# Residue replacements in a minibinder against a MerR family regulator

The starting design is a helical minibinder of 76 residues. Its target is a MerR family DNA-binding transcriptional regulator from Nonomuraea wenchangensis, possibly represented here by a single domain.

Target sequence: MNEGWLDIAEVAQWAGLAPSALRFYEKKGLIASAGRNGLRRTYHPDVLERLELITCAREAGFSVAEIDRFLAARPGDPDLRARMADRAADLDEQIGRLTRLRDSLRHAAVCDHEPIVKCPDFKQALGNGRARP

Starting design: DEEAARRLRKLARLLVVFRRMLRRRLAIGLVTPEEDAEQKRLAEEVIRFIERGELEPASEAFENFFARFQAIMRRR

Predicted complex (target, then binder):
Amino acid sequence: MNEGWLDIAEVAQWAGLAPSALRFYEKKGLIASAGRNGLRRTYHPDVLERLELITCAREAGFSVAEIDRFLAARPGDPDLRARMADRAADLDEQIGRLTRLRDSLRHAAVCDHEPIVKCPDFKQALGNGRARP
Amino acid sequence: DEEAARRLRKLARLLVVFRRMLRRRLAIGLVTPEEDAEQKRLAEEVIRFIERGELEPASEAFENFFARFQAIMRRR
């Protein structure tokens, strides 16, 4: 019996997401319908918890591919742990770069001996902030 | 009736899911014990109306529960 299962409109309502976002996640394999009620796809209410995780991970900057791996991982999965450590290391690097940029901008804001375009800290900040992908 | 009973069962299943989400956050410190206690009280009110088969009061209680649930989840 599919009693208590949700159609896509109900999932959208309770998850606070547009139906297009739900279809995108389904297309990418992050969620799956659990059955049908006539022509309508139905979803187990547990999909709401899964969508919450996906939304939080997207806001934290994880890609769809990374989220797919998180959702497939078992508790204590060594690969998942390694991916989390890698993300943290990436964030450490980003924090370092942003810290140096902030410090350079603070210095440039109070420096009145040189044109700002000649300041080595300013030039380095632009290079770091404009580094290609 | 049968439609009302079906809708009450749907509310019950949603309540279980949302409570599970909140309690997981409680376990890792993202929800305070006060917030959990408030949500538990609101959920118990929903359950009481569901057990009585009273669809409209259950729905209203669930809306109150859900509004507070959303507010708690956003503060992260």
């Amino acid at each position: 019996m599919n009693e208590g299962w949700l159609d896509i409109a109900e999932v959208a309502q309770w998850a606070g997401l547009a139906p297009s976002a739900l279809r995108f996640y389904e297309k990418k394999g992050l969620i799956a319908s659990a059955g049908r009620n006539g022509l309508r796809r139905t979803y187990h209410p547990d999909v709401l918890e899964r969508l919450e995780l996906i939304t939080c991970a997207r806001e934290a900057g994880f890609s769809v591919a990374e989220i797919d791996r998180f959702l497939a991982a078992r508790p204590g999965d060594p690969d998942l742990r390694a991916r989390m450590a890698d993300r943290a290391a990436d964030l450490d690097e980003q924090i370092g770069r942003l810290t140096r940029l902030r410090d350079s901008l603070r210095h440039a804001a109070v420096c009145d001996h040189e044109p700002i375009v000649k300041c080595p800290d300013f030039k380095q900040a632009l290079g770091n902030g404009r580094a290609r992908p | 009736d049968e439609e009302a009973a079906r809708r009450l069962r749907k509310l019950a299943r949603l309540l279980v899911v949302f409570r599970r989400m909140l309690r997981r956050r409680l376990a890792i410190g993202l929800v305070t014990p006060e917030e959990d206690a408030e949500q538990k009280r609101l959920a118990e009110e929903v359950i009481r109306f569901i057990e009585r088969g009273e669809l409209e009061p259950a729905s209203e209680a669930f809306e109150n529960f859900f509004a507070r649930f959303q507010a708690i989840m956003r503060r992260r």

All structures and binding effects described here are computed, not measured in a laboratory.

Binder helix 1 supplies most of the interface. Its Leu14, Val17 and Phe18 cover a hydrophobic patch formed by target Leu6, Trp14, Pro45 and Leu48. On one side, Arg9 and Lys10 pair with target Glu3 and Glu10; on the other, Arg20, Arg24 and Arg25 meet target Asp46, Glu49 and Glu52. Helix 3 sets Phe62 and Phe66 against target Trp14.

Each step applies three replacements together to the running best, initially the starting design, so explanations involving any single residue are inferences. Residues belong to the binder unless marked as the target's.

## Step 1: phenylalanine 18 to tyrosine, arginine 24 to tryptophan, phenylalanine 66 to tryptophan

Phe18 rests on target Trp14 and Leu48, Arg24 pairs with target Glu49, and Phe66 touches target Trp14. Per the model, binding moves sharply downward from the running best. No reliable placement emerges, perhaps because a charge pair is lost while a hydroxyl and a larger ring crowd the hydrophobic patch.

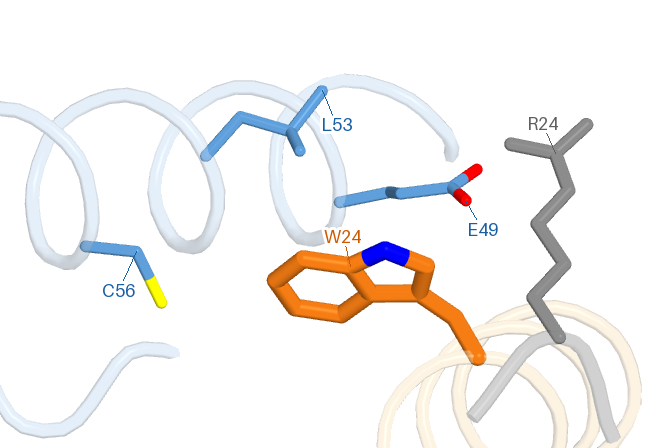
Arginine 24 to tryptophan near target Glu49, Leu53 and Cys56, with the old side chain gray, the new one orange and target residues blue. In every panel, a dashed line is a polar contact in that particular model; the description keeps to bonds found in a majority of the models.

## Step 2: lysine 10 to leucine, arginine 20 to phenylalanine, methionine 21 to serine

Lys10 lies along target Gly4, Leu6 and Glu10, Arg20 bridges target Asp46 and Glu49, and Met21 contacts target Glu49 and Glu52. The replacements yield a binder predicted to grip far less firmly than the running best. Its position is uncertain; removing positive charges opposite both acidic regions is a plausible cause.

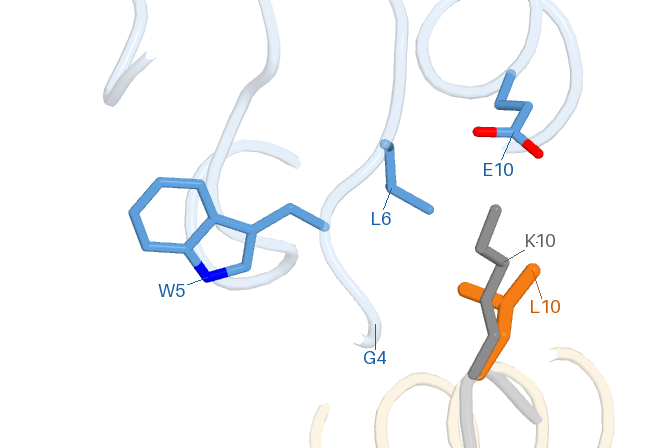
Lysine 10 to leucine, overlaid on the earlier pose, with target Gly4, Trp5, Leu6 and Glu10.

## Step 3: arginine 13 to valine, leucine 14 to tyrosine, phenylalanine 66 to isoleucine

Arg13 touches target Gly4, Leu14 sits against target Leu6 and Trp14, and Phe66 meets the same tryptophan. The computed verdict is strongly detrimental. The model gives no dependable complex, but tyrosine may be too large for the space that leucine fills.

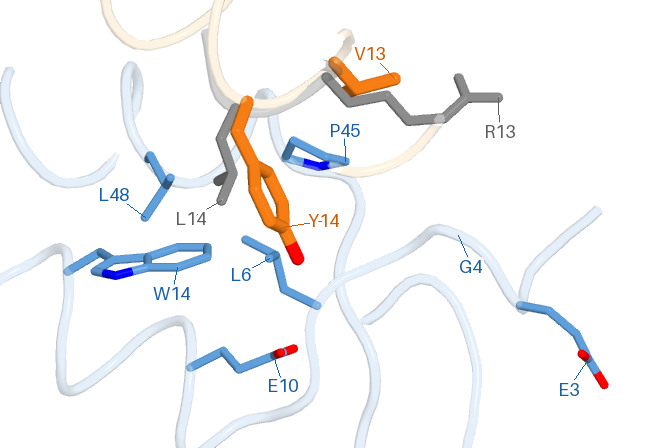
Leucine 14 to tyrosine and arginine 13 to valine, with target Gly4, Leu6 and Trp14.

## Step 4: arginine 9 to glutamine, leucine 14 to phenylalanine, phenylalanine 66 to tryptophan

Arg9 forms a salt bridge with target Glu3, while Leu14 and Phe66 both contact target Trp14. Predicted binding goes down steeply, and the new contacts cannot be assigned. Both enlarged side chains remain hydrophobic, which suggests that shape matters around target Trp14.

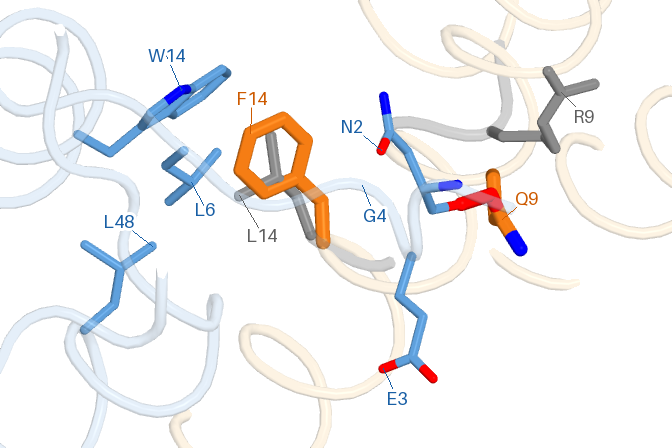
Leucine 14 to phenylalanine and arginine 9 to glutamine, with target Glu3, Leu6 and Trp14.

## Step 5: leucine 14 to asparagine, arginine 24 to lysine, arginine 25 to tyrosine

Leu14 occupies the hydrophobic patch, and Arg24 and Arg25 pair with target Glu49 and Glu52, respectively. Against the running best, this variant likely loses by a wide margin.

The binder adopts a different pose. Asn14 hydrogen-bonds to the backbone of target Glu3 and touches target Pro45, Lys24 pairs with target Glu52, and Tyr25 hydrogen-bonds to the backbone of target Trp14. These contacts apparently cannot make up for a nonpolar anchor.

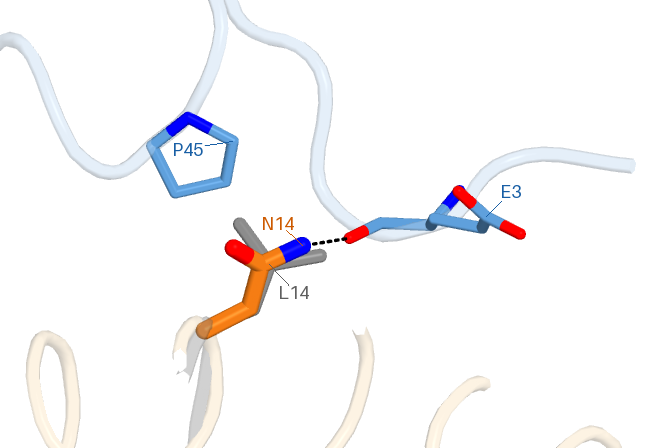
Leucine 14 to asparagine, with the old binder overlaid on the new pose beside target Glu3 and Pro45.

## Step 6: arginine 20 to threonine, phenylalanine 62 to leucine, phenylalanine 66 to leucine

Arg20 engages target Asp46 and Glu49, and both phenylalanines lean on target Trp14. The variant is likely to bind much less avidly than the running best.

Thr20 only grazes target Glu49, and of the two leucines only Leu66 stays on target Trp14. Helix 1 gains some contacts but loses others, including the Arg9 salt bridge. Losing the charge pairs of Arg20 probably contributes to the decline.

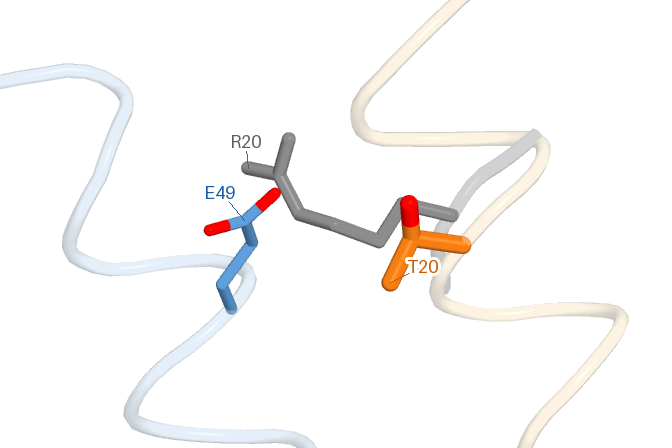
Arginine 20 to threonine, with the old binder overlaid on the new pose beside target Glu49.

## Step 7: alanine 5 to arginine, arginine 24 to lysine, phenylalanine 66 to histidine

Ala5 has no lasting target contact, Arg24 pairs with target Glu49, and Phe66 rests on target Trp14. Per the model, binding moves upward, and all three replacements are carried forward.

Arg5 stays off the interface and Lys24 keeps the salt bridge. His66 still lies against target Trp14 and now hydrogen-bonds to its backbone, while Lys10 gains a hydrogen bond to the backbone of target Trp5. A ring able both to pack and to donate a hydrogen bond may explain the gain.

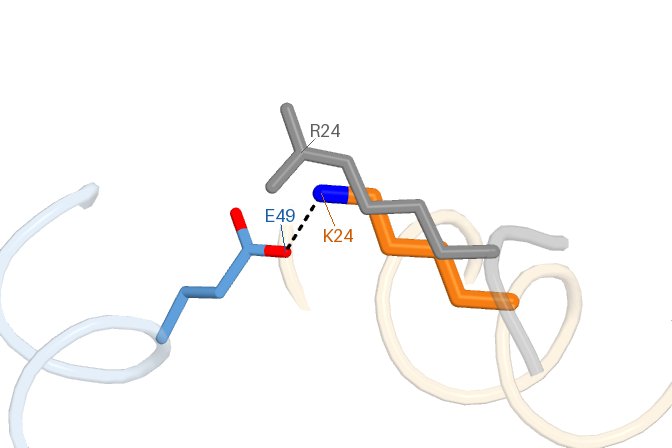
Arginine 24 to lysine, with target Glu49.

## Step 8: arginine 9 to tyrosine, arginine 13 to tyrosine, arginine 20 to tyrosine

In the new running best, Arg9 pairs with target Glu3, Arg13 hydrogen-bonds to that residue's backbone, and Arg20 bridges target Asp46 and Glu49. The resulting binder is expected to grip far less firmly. It has no well-defined placement, plausibly because neutral rings complement this acidic surface poorly.

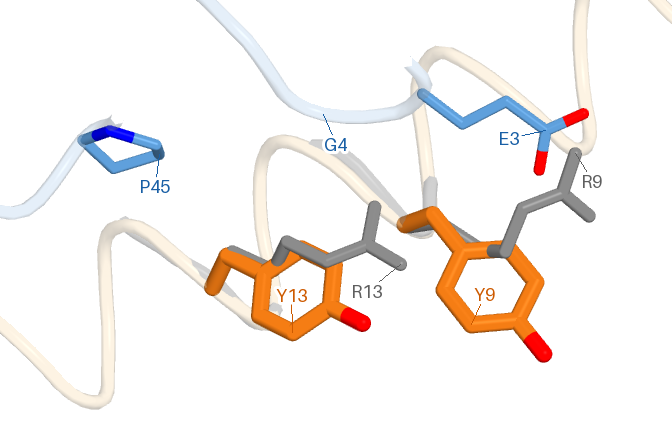
Arginines 9 and 13 to tyrosine, overlaid on the earlier pose, with target Glu3, Gly4 and Pro45.

## Step 9: arginine 13 to asparagine, leucine 14 to methionine, histidine 66 to leucine

Arg13 and His66 hydrogen-bond to the target backbone at Glu3 and Trp14, and Leu14 contacts target Leu6 and Trp14. The model judges the variant strongly detrimental.

Asn13 scarcely reaches target Gly4, Leu66 retains packing alone, and Met14 extends its contacts to target Pro45 and Leu48. That wider reach seemingly fails to offset the lost hydrogen bonds, and may itself reflect crowding.

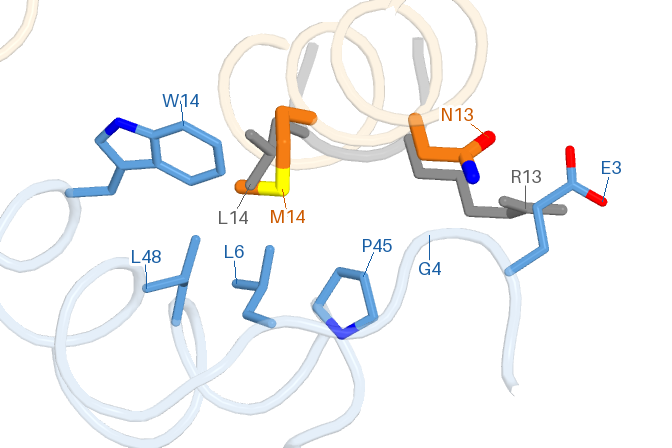
Leucine 14 to methionine and arginine 13 to asparagine, with target Gly4, Leu6, Trp14, Pro45 and Leu48.

## Step 10: arginine 9 to tyrosine, methionine 21 to tyrosine, lysine 24 to glutamate

Arg9 and Lys24 pair with target Glu3 and Glu49, and Met21 lies across target Glu49 and Glu52. Computed binding drops sharply. The bound arrangement is unresolved, although Glu24 would be expected to repel target Glu49.

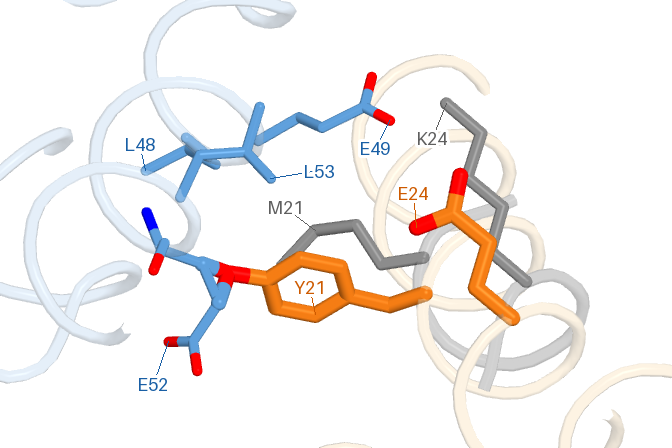
Methionine 21 to tyrosine and lysine 24 to glutamate, with target Leu48, Glu49, Glu52 and Leu53.

## Step 11: aspartate 1 to glycine, leucine 22 to isoleucine, phenylalanine 62 to valine

Of these residues, only Phe62 steadily touches the target, at Trp14. Against the running best, the variant likely ties, and it is not kept. Val62 preserves that contact while Gly1 and Ile22 make none, suggesting that position 62 does not require a ring.

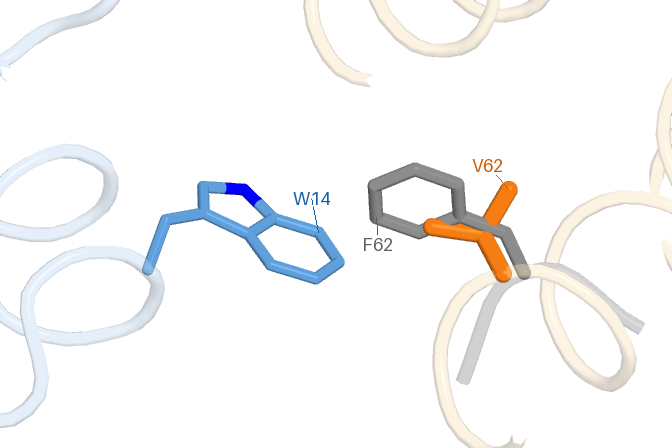
Phenylalanine 62 to valine, with target Trp14.

## Step 12: arginine 9 to tyrosine, lysine 10 to alanine, arginine 20 to glutamate

Together, these basic residues form salt bridges with target Glu3, Glu10, Asp46 and Glu49. The variant is likely to bind far less avidly than the running best. The model cannot place it reliably, consistent with removing those attractions and setting an acid opposite acids.

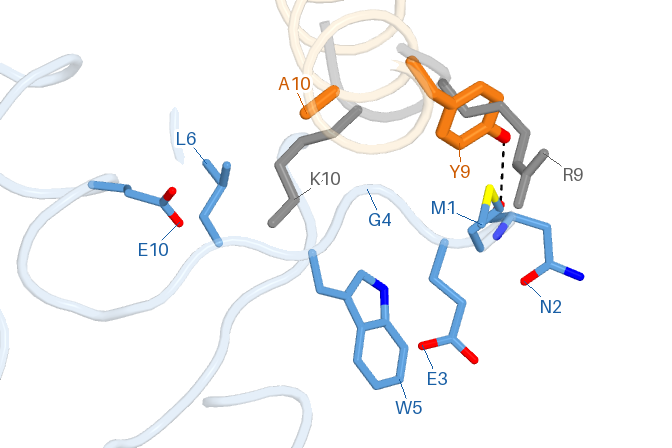
Lysine 10 to alanine and arginine 9 to tyrosine, with target Glu3, Gly4, Trp5, Leu6 and Glu10.

## Step 13: lysine 10 to glutamine, leucine 14 to asparagine, phenylalanine 62 to tryptophan

Lys10 engages target Glu10 and the backbone of target Trp5, while Leu14 and Phe62 contact target Trp14. Modelled binding moves far below the running best. No trustworthy pose results; the neutral, polar amides presumably replace neither the charge of Lys10 nor the hydrophobic surface of Leu14.

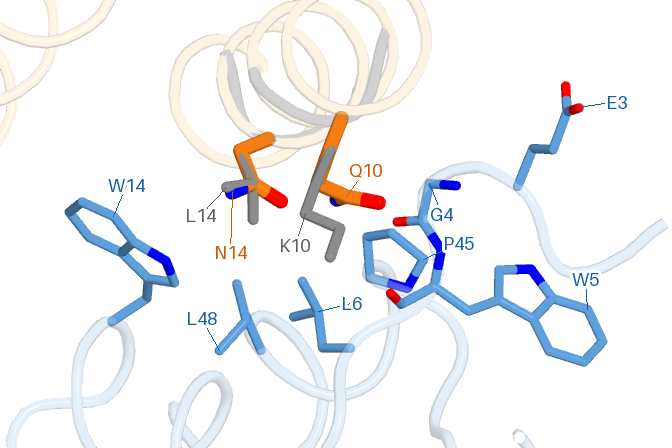
Lysine 10 to glutamine and leucine 14 to asparagine, overlaid on the earlier pose, with target Trp5, Leu6 and Trp14.

## Step 14: leucine 14 to aspartate, methionine 21 to tyrosine, phenylalanine 62 to methionine

Leu14 and Phe62 border target Trp14, and Met21 touches target Glu49 and Glu52. These replacements yield a much weaker predicted grip than that of the running best. The contacts are uncertain, but burying a carboxylate in the hydrophobic patch would be costly.

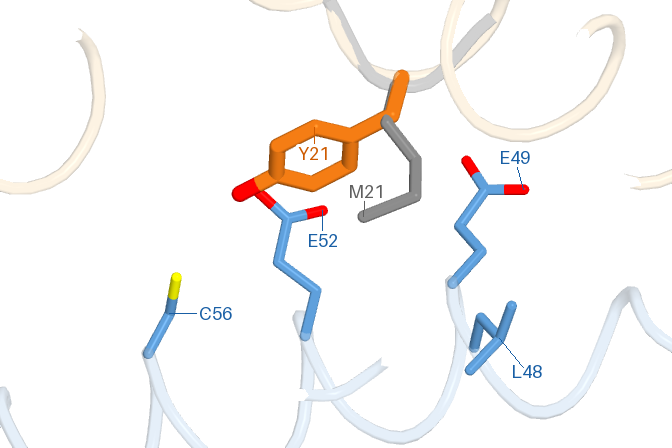
Methionine 21 to tyrosine, overlaid on the earlier pose, with target Leu48, Glu49, Glu52 and Cys56.

## Step 15: leucine 11 to tyrosine, leucine 14 to valine, valine 16 to glutamate

Leu14 contacts target Leu6 and Trp14, whereas Leu11 and Val16 have no persistent target partner. The computed verdict is beneficial, and the variant becomes the running best.

Tyr11 now reaches target Trp14, Val14 keeps the contacts of leucine, and Glu16 stays clear. Lys10 also meets target Trp14 but gives up its hydrogen bond to target Trp5. Fuller enclosure of target Trp14, perhaps eased by the smaller valine, is a plausible explanation.

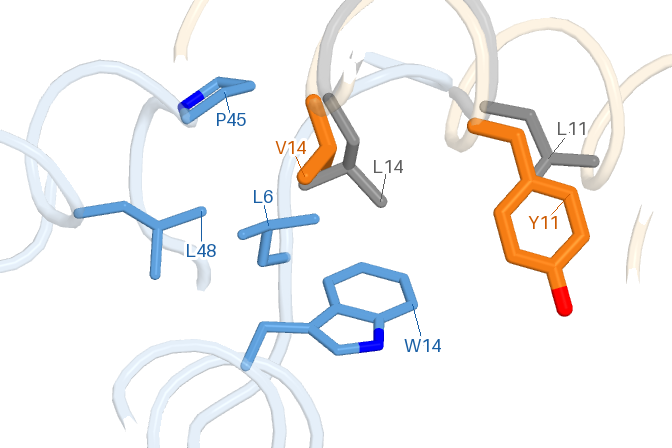
Leucine 14 to valine and leucine 11 to tyrosine, with target Leu6, Trp14, Pro45 and Leu48.

## Step 16: arginine 13 to glycine, isoleucine 50 to valine, asparagine 64 to arginine

Arg13 now rests on target Gly4; Ile50 and Asn64 lie outside the interface. Predicted binding stays about level, and the running best is retained. Gly13 just brushes target Pro45 and the others add no contact, so the Arg13 side chain appears dispensable here.

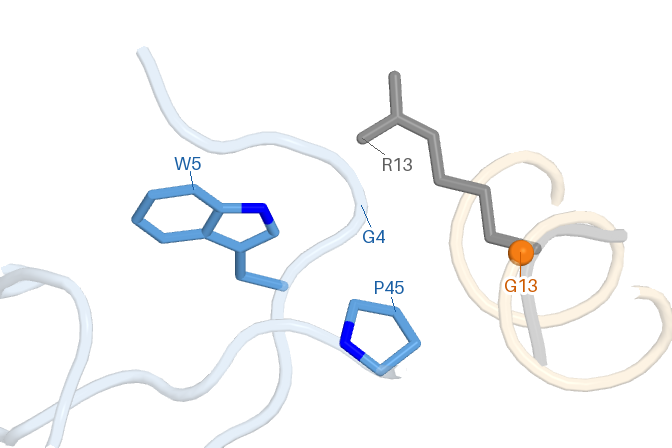
Arginine 13 to glycine, with target Gly4, Trp5 and Pro45.

## Step 17: tyrosine 11 to valine, valine 14 to glutamate, methionine 73 to arginine

Tyr11 and Val14 both contact target Trp14, and Met73 lightly touches target Glu52. Against the running best, the variant likely loses on binding.

Val11 no longer reaches the target, Glu14 keeps its packing but lies near target Glu10, and Lys10 loses packing contacts. Charge repulsion and reduced cover of target Trp14 probably outweigh a new hydrogen bond from Arg73 to the backbone of target Ala15 and a Met21 contact with target Leu48.

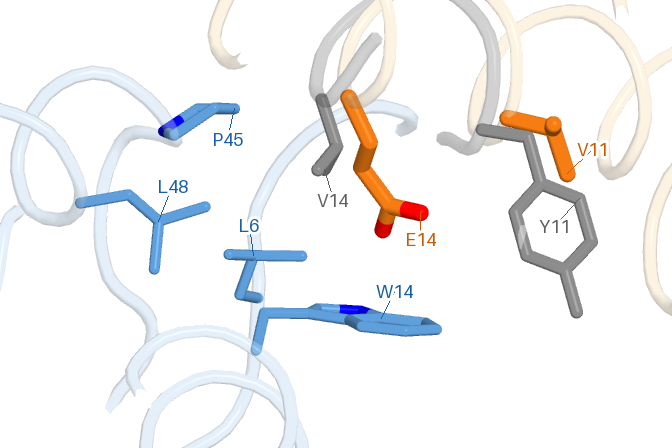
Valine 14 to glutamate and tyrosine 11 to valine, with target Leu6, Trp14, Pro45 and Leu48.

## Step 18: aspartate 1 to serine, arginine 13 to glycine, glutamine 39 to methionine

Only Arg13 has a steady partner, target Gly4. The variant is likely to bind about as well as the running best and is not adopted. Ser1 and Met39 remain off the interface and Gly13 skims target Pro45, again suggesting that position 13 is peripheral.

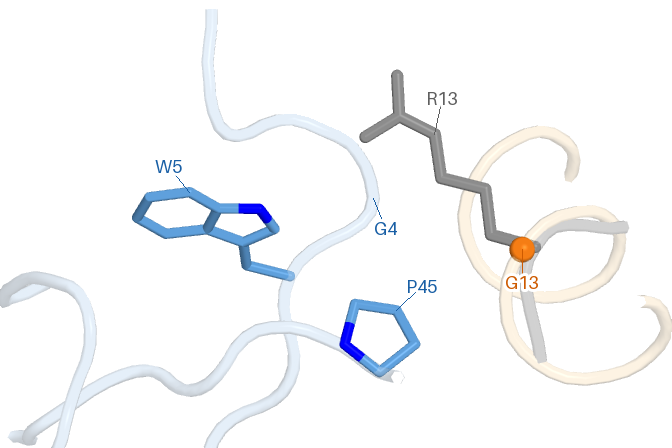
Arginine 13 to glycine, beside target Gly4, Trp5 and Pro45.

## Step 19: arginine 9 to alanine, leucine 26 to histidine, asparagine 64 to arginine

Arg9 pairs with target Glu3, while Leu26 and Asn64 make no stable target contact. Per the model, binding moves neither clearly up nor down, so the running best stands. None of the new residues engages the target. The lost salt bridge, made to a target loop, may contribute little.

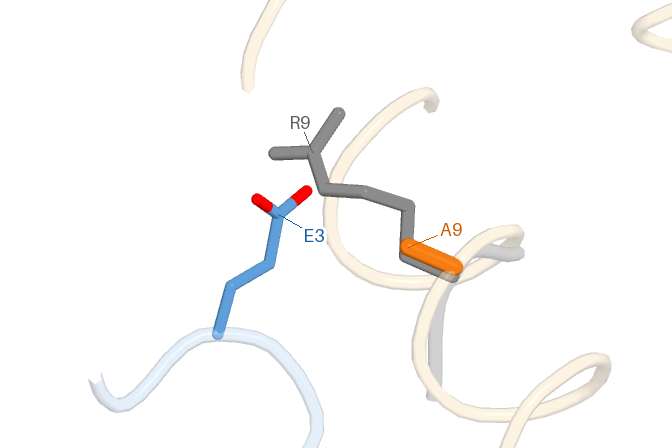
Arginine 9 to alanine, with target Glu3.

## The final design and what the target favors

The best design overall comes from step 15 and is predicted to bind better than the start. It carries Arg5, Lys24 and His66 from step 7, together with Tyr11, Val14 and Glu16.

Final design: DEEARRRLRKYARVLEVFRRMLRKRLAIGLVTPEEDAEQKRLAEEVIRFIERGELEPASEAFENFHARFQAIMRRR

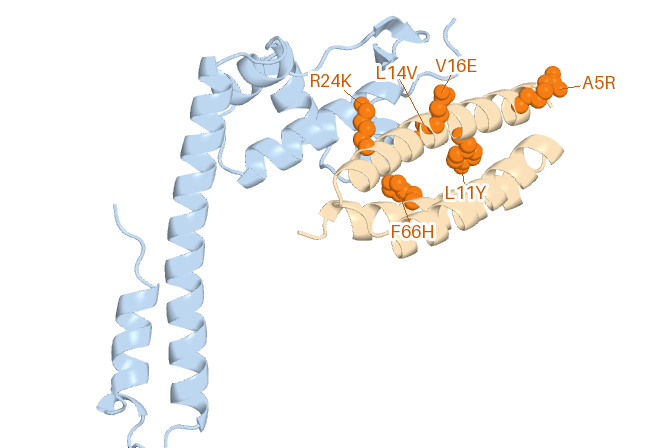
The final complex, with the target pale blue, the binder pale orange and side chains that differ from the start as orange spheres.

The confidently modelled interface centers on target Trp14, which is surrounded by Lys10, Tyr11, Val14, Phe18, Phe62 and His66. His66 and Gln70 hydrogen-bond to its backbone, and Arg74 engages both the backbone of target Ala15 and the charge of target Glu52.

Although no replacement is tested alone, the predictions favor a compact aliphatic residue at position 14, aromatic rings at 11 and 18, and a hydrogen-bonding ring at 66. Around this core they favor positive charges at 10, 20, 24 and 25, facing target Glu10, Asp46, Glu49 and Glu52, with methionine retained at 21. Positions 9, 13 and 62 appear to accept smaller side chains. The predictions argue against aromatic, polar or acidic residues at 14, tryptophan or aliphatic residues at 66, and any combination that removes or reverses the positive charge at 10, 20 or 24.